# Designing a nanobody against an AlpA-family regulator

The target was an AlpA-family transcriptional regulator from Methylobacterium, possibly a single domain of it. The site lay mainly on helices and neighbouring loops.

Target sequence: MPRSVRTSERPERPALPFAPKGISRLEAARYVGVSVTTFDEMVRERLMPRPKQVGSRVLWDRAQVDLFFEALPEREANQESDEDILARLG

Starting nanobody: EVQLVESGGGQVETGGSLRLSCQASGSLSDISIVAWFRQRPGKEREFVATILLVADATTYGSSVKGRFTISRDNAKSTVYLQMNSLKPEDTAVYYCYAYQGGRESWGQGTQVTVSS

This is the structural model for those sequences.
């Protein structure tokens, strides 16, 4: 779900007309495309947001997960290994 | 909750440059993400750029990639948005956003106007 924030015209309302969707830990990990163990580690390392407590449930804000995912480092398109460097130099 | 103060907005001609500043009330080391969003006239607020501070990674919206650069100065607790090659379409109120420890913070916004 793409994130949309609307605060300038309605300072007291959420940015979306509807409440953001909360997703479980398992759902958040699946959404990001990683194992639950990896997702937990990402949260610990501040690469993913912390969850919200909603009654007895622990839920992630999907829009925040989107923001964090989009902010993750990209893989280098032209990454070189030691072997690649040595081959180039001769 | 971190307090955010934007500055650096103003009027500039097409092709010009501006640098926006977002100063945080505390150390940037406690902040996970700082981002810039903008609201163009008659449009929804949209993503412009992020910096994921723990990884020093930056990401840009497609309409600004190559023209805008987000950066930080830890000593000043400030994140910058350098905006080059400005276009009339970049006219908007620009908002700074920060995520710290489960809480989101927004600045008041700064107006950028690009005239032809």
């Amino acid at each position: 779900m793409p994130r949309s924030v609307r605060t300038s015209e309605r300072p007291e309302r959420p940015a979306l007309p509807f409440a953001p969707k909360g997703i479980s830990r398992l759902e958040a990990a699946r959404y990001v495309g990683v194992s639950v163990t990896t997702f937990d580690e990402m949260v610990r390392e501040r690469l993913m947001p912390r969850p919200k407590q909603v009654g007895s449930r622990v839920l992630w804000d999907r829009a925040q997960v989107d923001l964090f995912f989009e902010a993750l480092p990209e893989r280098e398109a032209n990454q070189e290994s030691d072997e690649d460097i040595l081959a180039r130099l001769g | 909750e971190v307090q955010l103060v934007e500055s650096g907005g103003g009027q500039v001609e097409t092709g010009g440059s501006l640098r926006l500043s977002c100063q945080a009330s505390g150390s940037l080391s406690d902040i996970s993400i700082v981002a810039w969003f903008r609201q163009r006239p008659g449009k929804e607020r949209e993503f412009v750029a992020t910096i994921l501070l723990v990884a020093d990674a930056t990401t840009y919206g497609s309409s600004v990639k190559g023209r805008f650069t987000i950066s930080r100065d830890n000593a000043k607790s400030t994140v910058y948005l350098q905006m080059n090659s400005l276009k009339p379409e970049d006219t908007a109120v620009y908002y700074c956003y920060a995520y710290q420890g489960g809480r989101e913070s927004w600045g008041q916004g700064t107006q950028v106007t690009v005239s032809s």

Numbering is sequential along each chain. The nanobody covered the target's hydrophobic Leu67, Phe68 and Ala71, flanked by polar Arg46, Gln64 and Glu70. Nothing was measured experimentally: all structures and outcomes were computed. Each variant was built from and compared with the incumbent, the best design so far.

## 1. S32T/V54L

Binder Ser32 rested against target Phe68, while Val54 grazed target Glu45, Arg46 and Leu47. Computed binding fell sharply, and the variant could not be placed reliably. Either larger side chain may have crowded the interface.

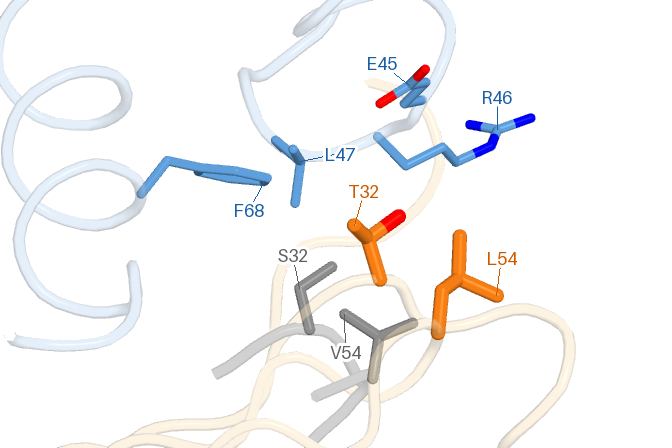
S32T/V54L near target Arg46 and Phe68, with old side chains gray, new ones orange and target residues blue. Only one of the repeated predictions is pictured each time, with dashes for its possible hydrogen bonds; the text goes by what most predictions agree on, which may be fewer bonds.

## 2. S29A/E104D

Binder Ser29 hydrogen-bonded through its backbone to target Arg46, and Glu104 both bonded to and lay against target Gln64. The variant scored below the incumbent. Both hydrogen bonds survived, but the shorter Asp104 lost the packing, a possible cause.

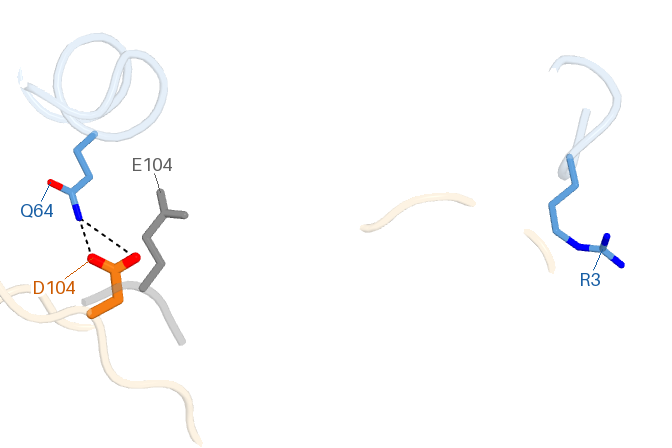
E104D with target Arg3 and Gln64.

## 3. L52S/V54L/Y99E

Binder Leu52 covered target Phe68, Ala71 and Leu72, and Val54 was peripheral. Binder Tyr99 contacted target Pro49, Gln64 and Phe68 and hydrogen-bonded to the Arg50 backbone. The calculation strongly disfavored these substitutions. No dependable complex emerged, plausibly because polar groups replaced two partners of Phe68.

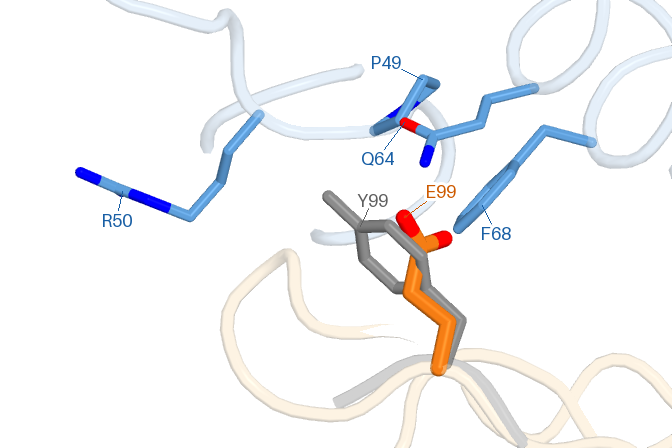
Y99E overlaid on the incumbent's pose, with target Pro49, Arg50, Gln64 and Phe68.

## 4. V54Y/T59R/Y99F

Binder Val54 skimmed target Arg46, while Thr59 and Tyr99 hydrogen-bonded to the target backbone at Glu70 and Arg50, respectively. This combination was predicted to weaken binding greatly. Its placement was uncertain, so added bulk and missing hydroxyls remained only candidate explanations.

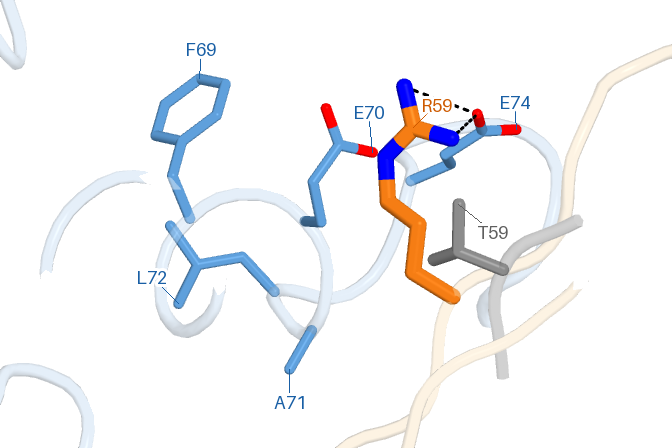
T59R with target Glu70, Ala71 and Glu74.

## 5. D30N/Y99R

Binder Asp30 hardly reached target Arg46, whereas Tyr99 leaned on target Pro49, Gln64 and Phe68. Computed binding went far down, leaving no convincing arrangement. A charged arginine may have suited those partly nonpolar surroundings poorly.

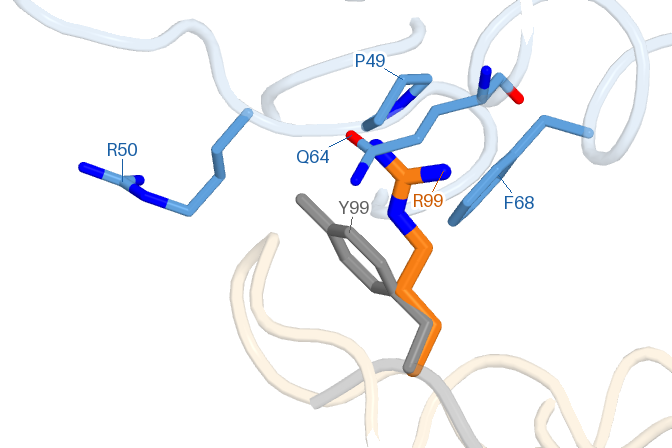
Y99R overlaid on the incumbent's pose, with target Pro49, Gln64 and Phe68.

## 6. I33L/A57S

Binder Ile33 touched target Leu67 and Phe68, and Ala57 met target Pro73. The pair was predicted to strengthen binding and was carried forward. Both positions kept their partners, Ser57 added a hydrogen bond to the target's Ala71 backbone, and binder Val54 settled against target Arg46. The new hydroxyl plausibly helped, although neither substitution was tested alone.

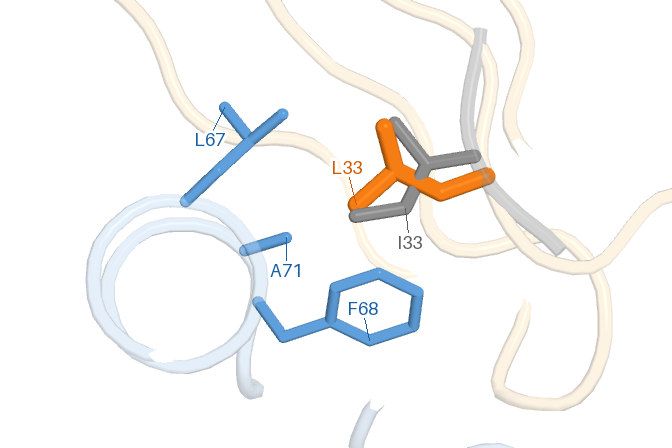
I33L with target Leu67, Phe68 and Ala71.

## 7. S29R/L33Y/L52E

Binder Ser29 made a backbone hydrogen bond to target Arg46, while Leu33 and Leu52 covered the hydrophobic patch around target Phe68. The variant scored far below the incumbent and had no reliable pose. Burying glutamate or accommodating tyrosine on that patch was probably costly.

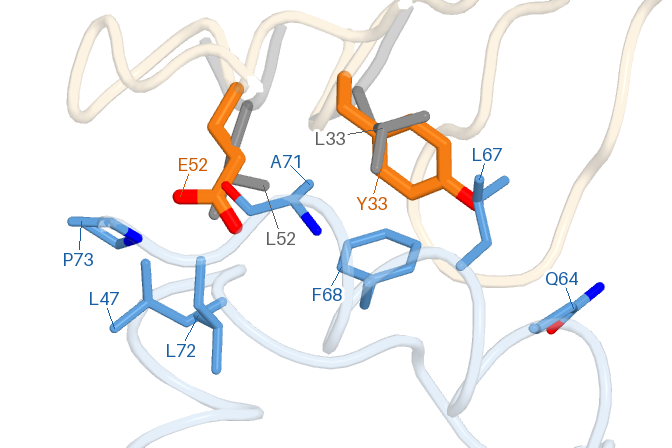
L33Y/L52E overlaid on the incumbent's pose, with target Leu47, Leu67, Phe68 and Leu72.

## 8. V54T/S57M

Binder Val54 lay against target Arg46, and Ser57 engaged the target's Ala71 backbone and Pro73. The change was computed to be highly unfavorable. Packing persisted at both positions, but methionine lost serine's hydrogen bond, which may explain part of the drop.

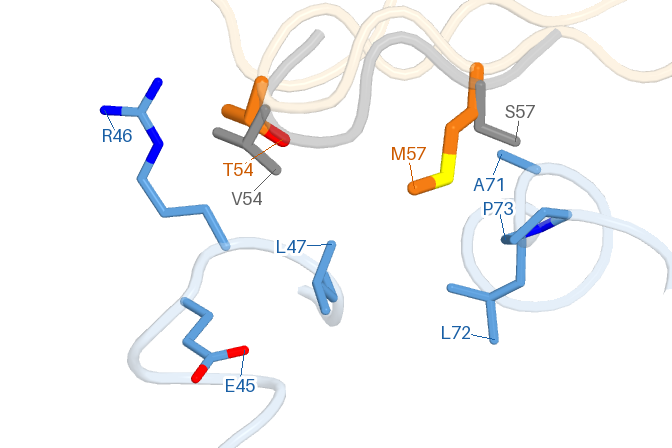
V54T/S57M with target Arg46, Ala71 and Pro73.

## 9. S32N/L52I/G102F

Binder Ser32 and Leu52 shared target Phe68, with Leu52 also reaching target Leu47, Ala71 and Leu72. Binder Gly102 brushed target Arg50. Computed binding dropped steeply. Phe102 gained packing against Arg50, and binder Ser57 bonded to the Leu72 backbone, but Ile52 lost Leu47 and binder Glu104 lost its packing with target Gln64. Those losses may have outweighed the gains.

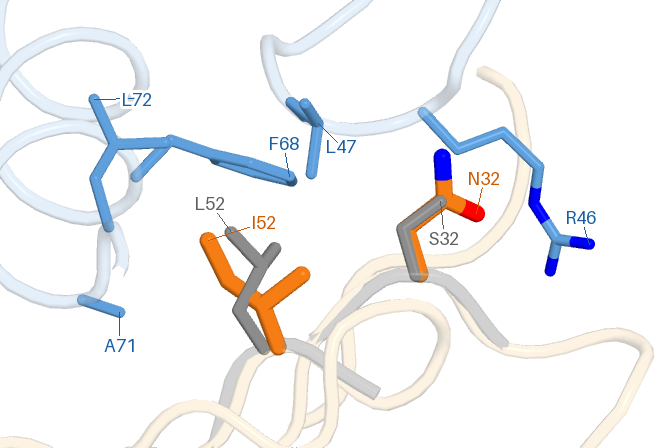
S32N/L52I near target Arg46, Leu47 and Phe68, with the old binder overlaid on the new pose.

## 10. S32D/T59N

Binder Ser32 contacted target Phe68, and Thr59 touched target Glu70 and bonded to its backbone. The calculation favored this variant, making it the incumbent. Those contacts remained, while Asp32 added a salt bridge to target Arg46 and Asn59 a hydrogen bond to the Glu70 side chain. Binder Ala35 also met target Leu67. Better pairing with the polar rim was a likely reason.

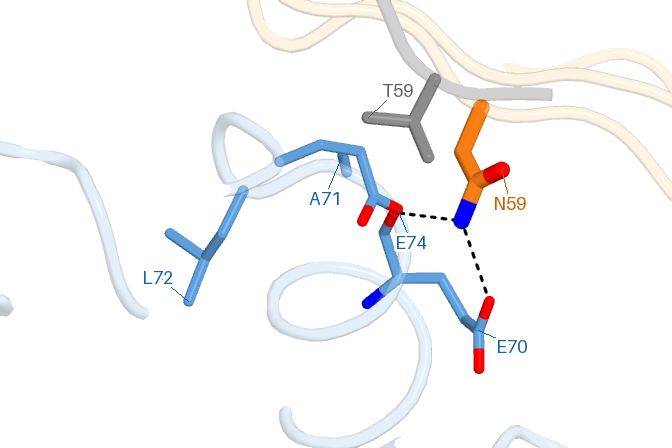
T59N with target Glu70, Ala71 and Glu74.

## 11. S57I/N59T

Binder Ser57 and Asn59 hydrogen-bonded to target Ala71 and Glu70, respectively. Binding was predicted to weaken substantially. The bonds to the Ala71 backbone and Glu70 side chain disappeared, and binder Ala35 and Leu52 lost hydrophobic contacts. A new salt bridge from binder Lys65 to target Glu74 apparently could not compensate.

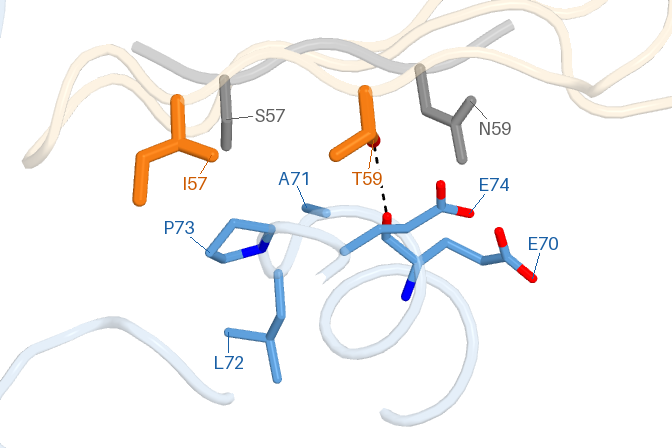
S57I/N59T with target Glu70, Ala71 and Pro73.

## 12. V34M/N59F/Y99S

Binder Val34 had no consistent target contact, Asn59 bonded to target Glu70, and Tyr99 spanned target Pro49, Arg50, Gln64 and Phe68. Computed binding went up, and all three substitutions were kept.

Met34 still lacked a steady partner, and Phe59 lay against Glu70 without hydrogen bonds. Ser99 retained Phe68 and hydrogen-bonded to Gln64, which exchanged its bond to binder Glu104 for one to the binder's Gly102 backbone. Binder Thr50 replaced Ala35 against target Leu67. The smaller serine may have let the CDR3 loop fit around Gln64, but its contribution was not isolated.

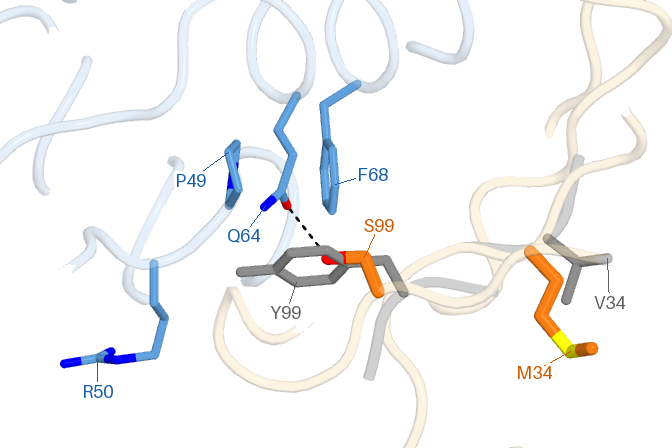
V34M/Y99S with target Pro49, Arg50, Gln64 and Phe68.

## 13. S57A/F59T/S99Y

Binder Ser57 bonded to target Ala71, Phe59 rested on target Glu70, and Ser99 bonded to target Gln64. Restoring these starting residues was strongly disfavored by the calculation. Earlier hydrogen bonds returned, but those from binder Ser57, Ser99 and Gly102 vanished, suggesting that the newer network fitted better.

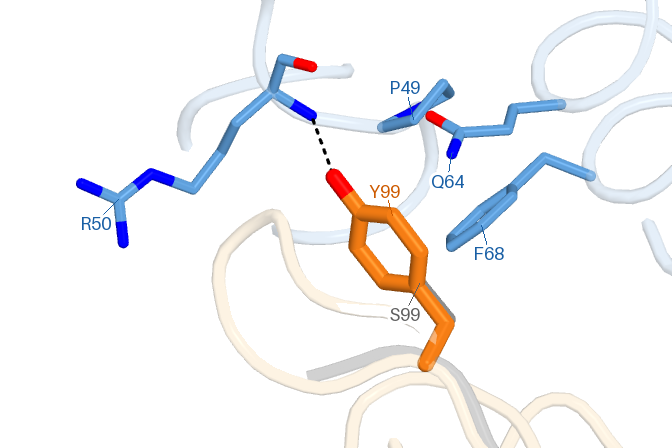
S99Y near target Arg50, Gln64 and Phe68, with the old binder overlaid on the new pose.

## 14. S99H/E104R

Binder Ser99 and Glu104 both contacted target Gln64, with Glu104 near the like-charged target Asp61. The pair scored well below the incumbent. His99 still bonded to Gln64, but binder Gly102 no longer did, and Arg104 approached target Lys21. Reversing the charge may simply have traded one repulsion for another.

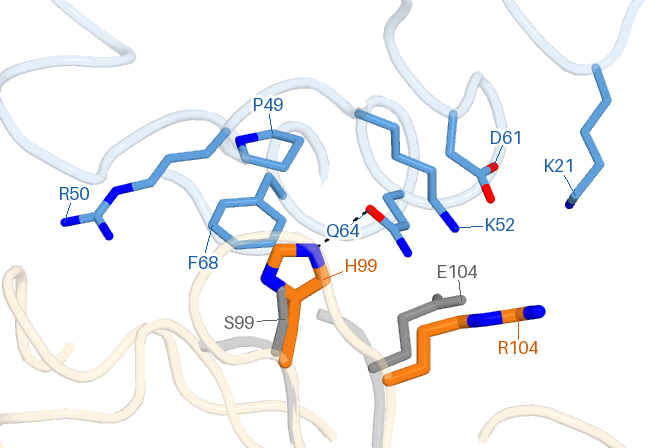
S99H/E104R with target Lys21, Asp61 and Gln64.

## 15. L33N/S99T

Binder Leu33 sat on target Leu67 and Phe68, and Ser99 engaged target Gln64 and Phe68. A large fall in computed binding followed, without a trustworthy pose. Asparagine resembles leucine in size, but its polar amide probably suited the hydrophobic patch poorly.

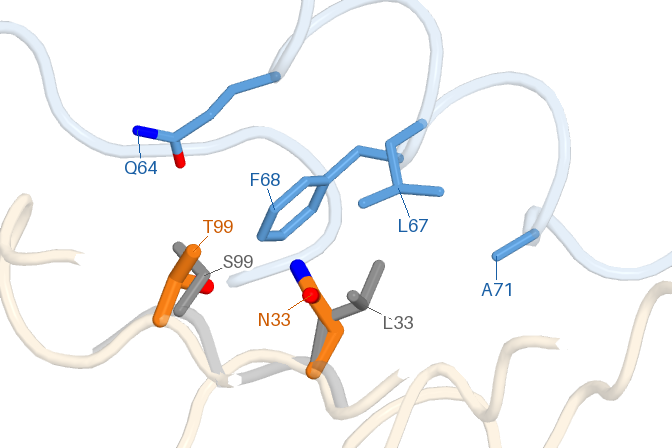
L33N/S99T overlaid on the incumbent's pose, with target Gln64, Leu67 and Phe68.

## 16. I31L/L33T/S57D

Binder Ile31 bonded through its backbone to target Arg46, Leu33 covered target Leu67 and Phe68, and Ser57 bonded to target Ala71. These substitutions were computed to be very unfavorable, and the complex was ill-defined. Threonine offers less nonpolar surface and aspartate lacks serine's donor hydroxyl, so either could have contributed.

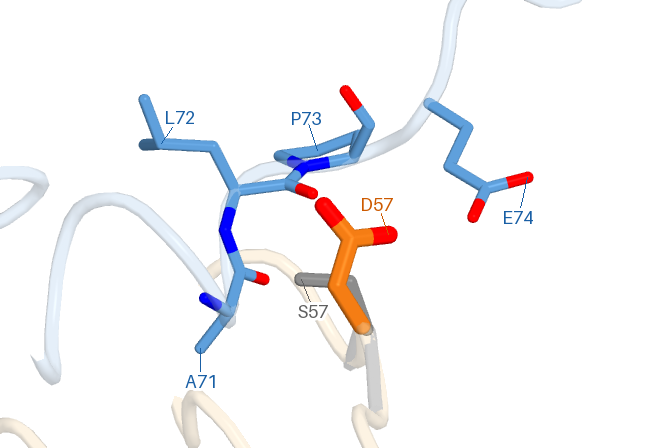
S57D overlaid on the incumbent's pose, with target Ala71, Pro73 and Glu74.

## 17. F59T/S99Y

Binder Phe59 touched target Glu70, and Ser99 met target Gln64 and Phe68. This reversion was predicted to weaken binding markedly, even with binder Ser57 retained. Bonds to the target's Glu70 and Arg50 backbones returned, but binder Thr50 lost target Leu67 and Gly102 again lost Gln64, consistent with tyrosine hindering the CDR3 fit.

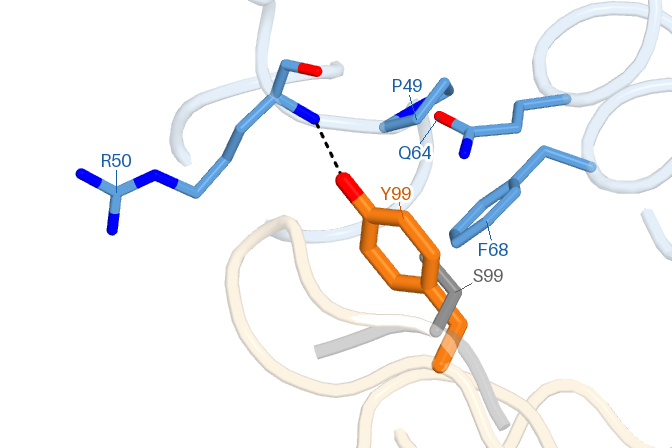
S99Y with target Pro49, Arg50, Gln64 and Phe68.

## 18. S57D/S99R

Binder Ser57 and Ser99 hydrogen-bonded to target Ala71 and Gln64, respectively. The calculation heavily disfavored the variant and found no clear placement. Larger, charged side chains may have disrupted either bond.

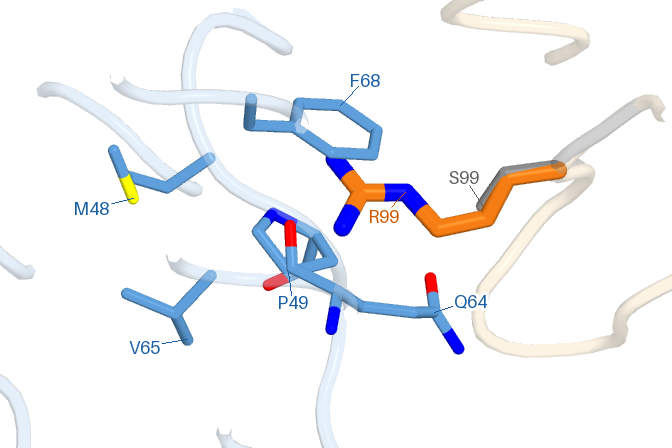
S99R overlaid on the incumbent's pose, with target Pro49, Gln64 and Phe68.

## The resulting design

Variant 12 was the best overall. It carried S32D/I33L/V34M/A57S/T59F/Y99S and scored far above the start, with a confidently predicted interface.

Final sequence: EVQLVESGGGQVETGGSLRLSCQASGSLSDIDLMAWFRQRPGKEREFVATILLVADSTFYGSSVKGRFTISRDNAKSTVYLQMNSLKPEDTAVYYCYASQGGRESWGQGTQVTVSS

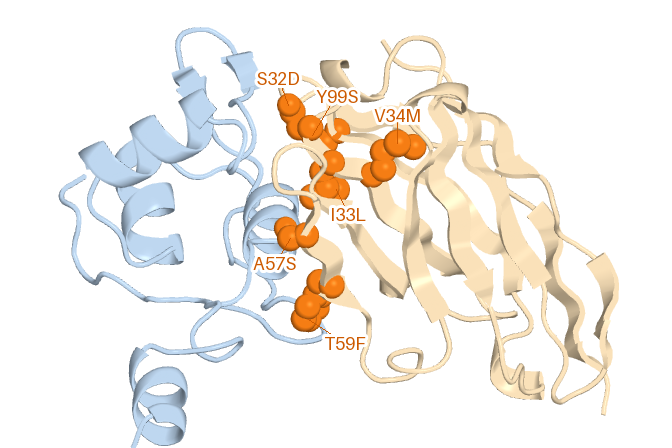
The final complex, with the target pale blue, the binder pale orange and side chains differing from the start as orange spheres.

## What this target wants

The predictions favored hydrophobic cover for target Leu47, Leu67, Phe68, Ala71 and Leu72, supplied by binder Leu33 and Leu52 with support from Phe47, Thr50 and Tyr97. Around that core, they favored an acidic residue at binder position 32 facing target Arg46, and small hydroxyl side chains at 57 and 99 for the target's Ala71 backbone and Gln64. Binder position 59 accommodated asparagine or phenylalanine against target Glu70.

The predictions argued against polar replacements at binder positions 33 and 52, bulk or charge at 57, and charge at 99. Once the binder's Gly102 backbone had engaged target Gln64, every variant enlarging Ser99 was also disfavored. Because substitutions always came in groups, these preferences remain inferences from combinations.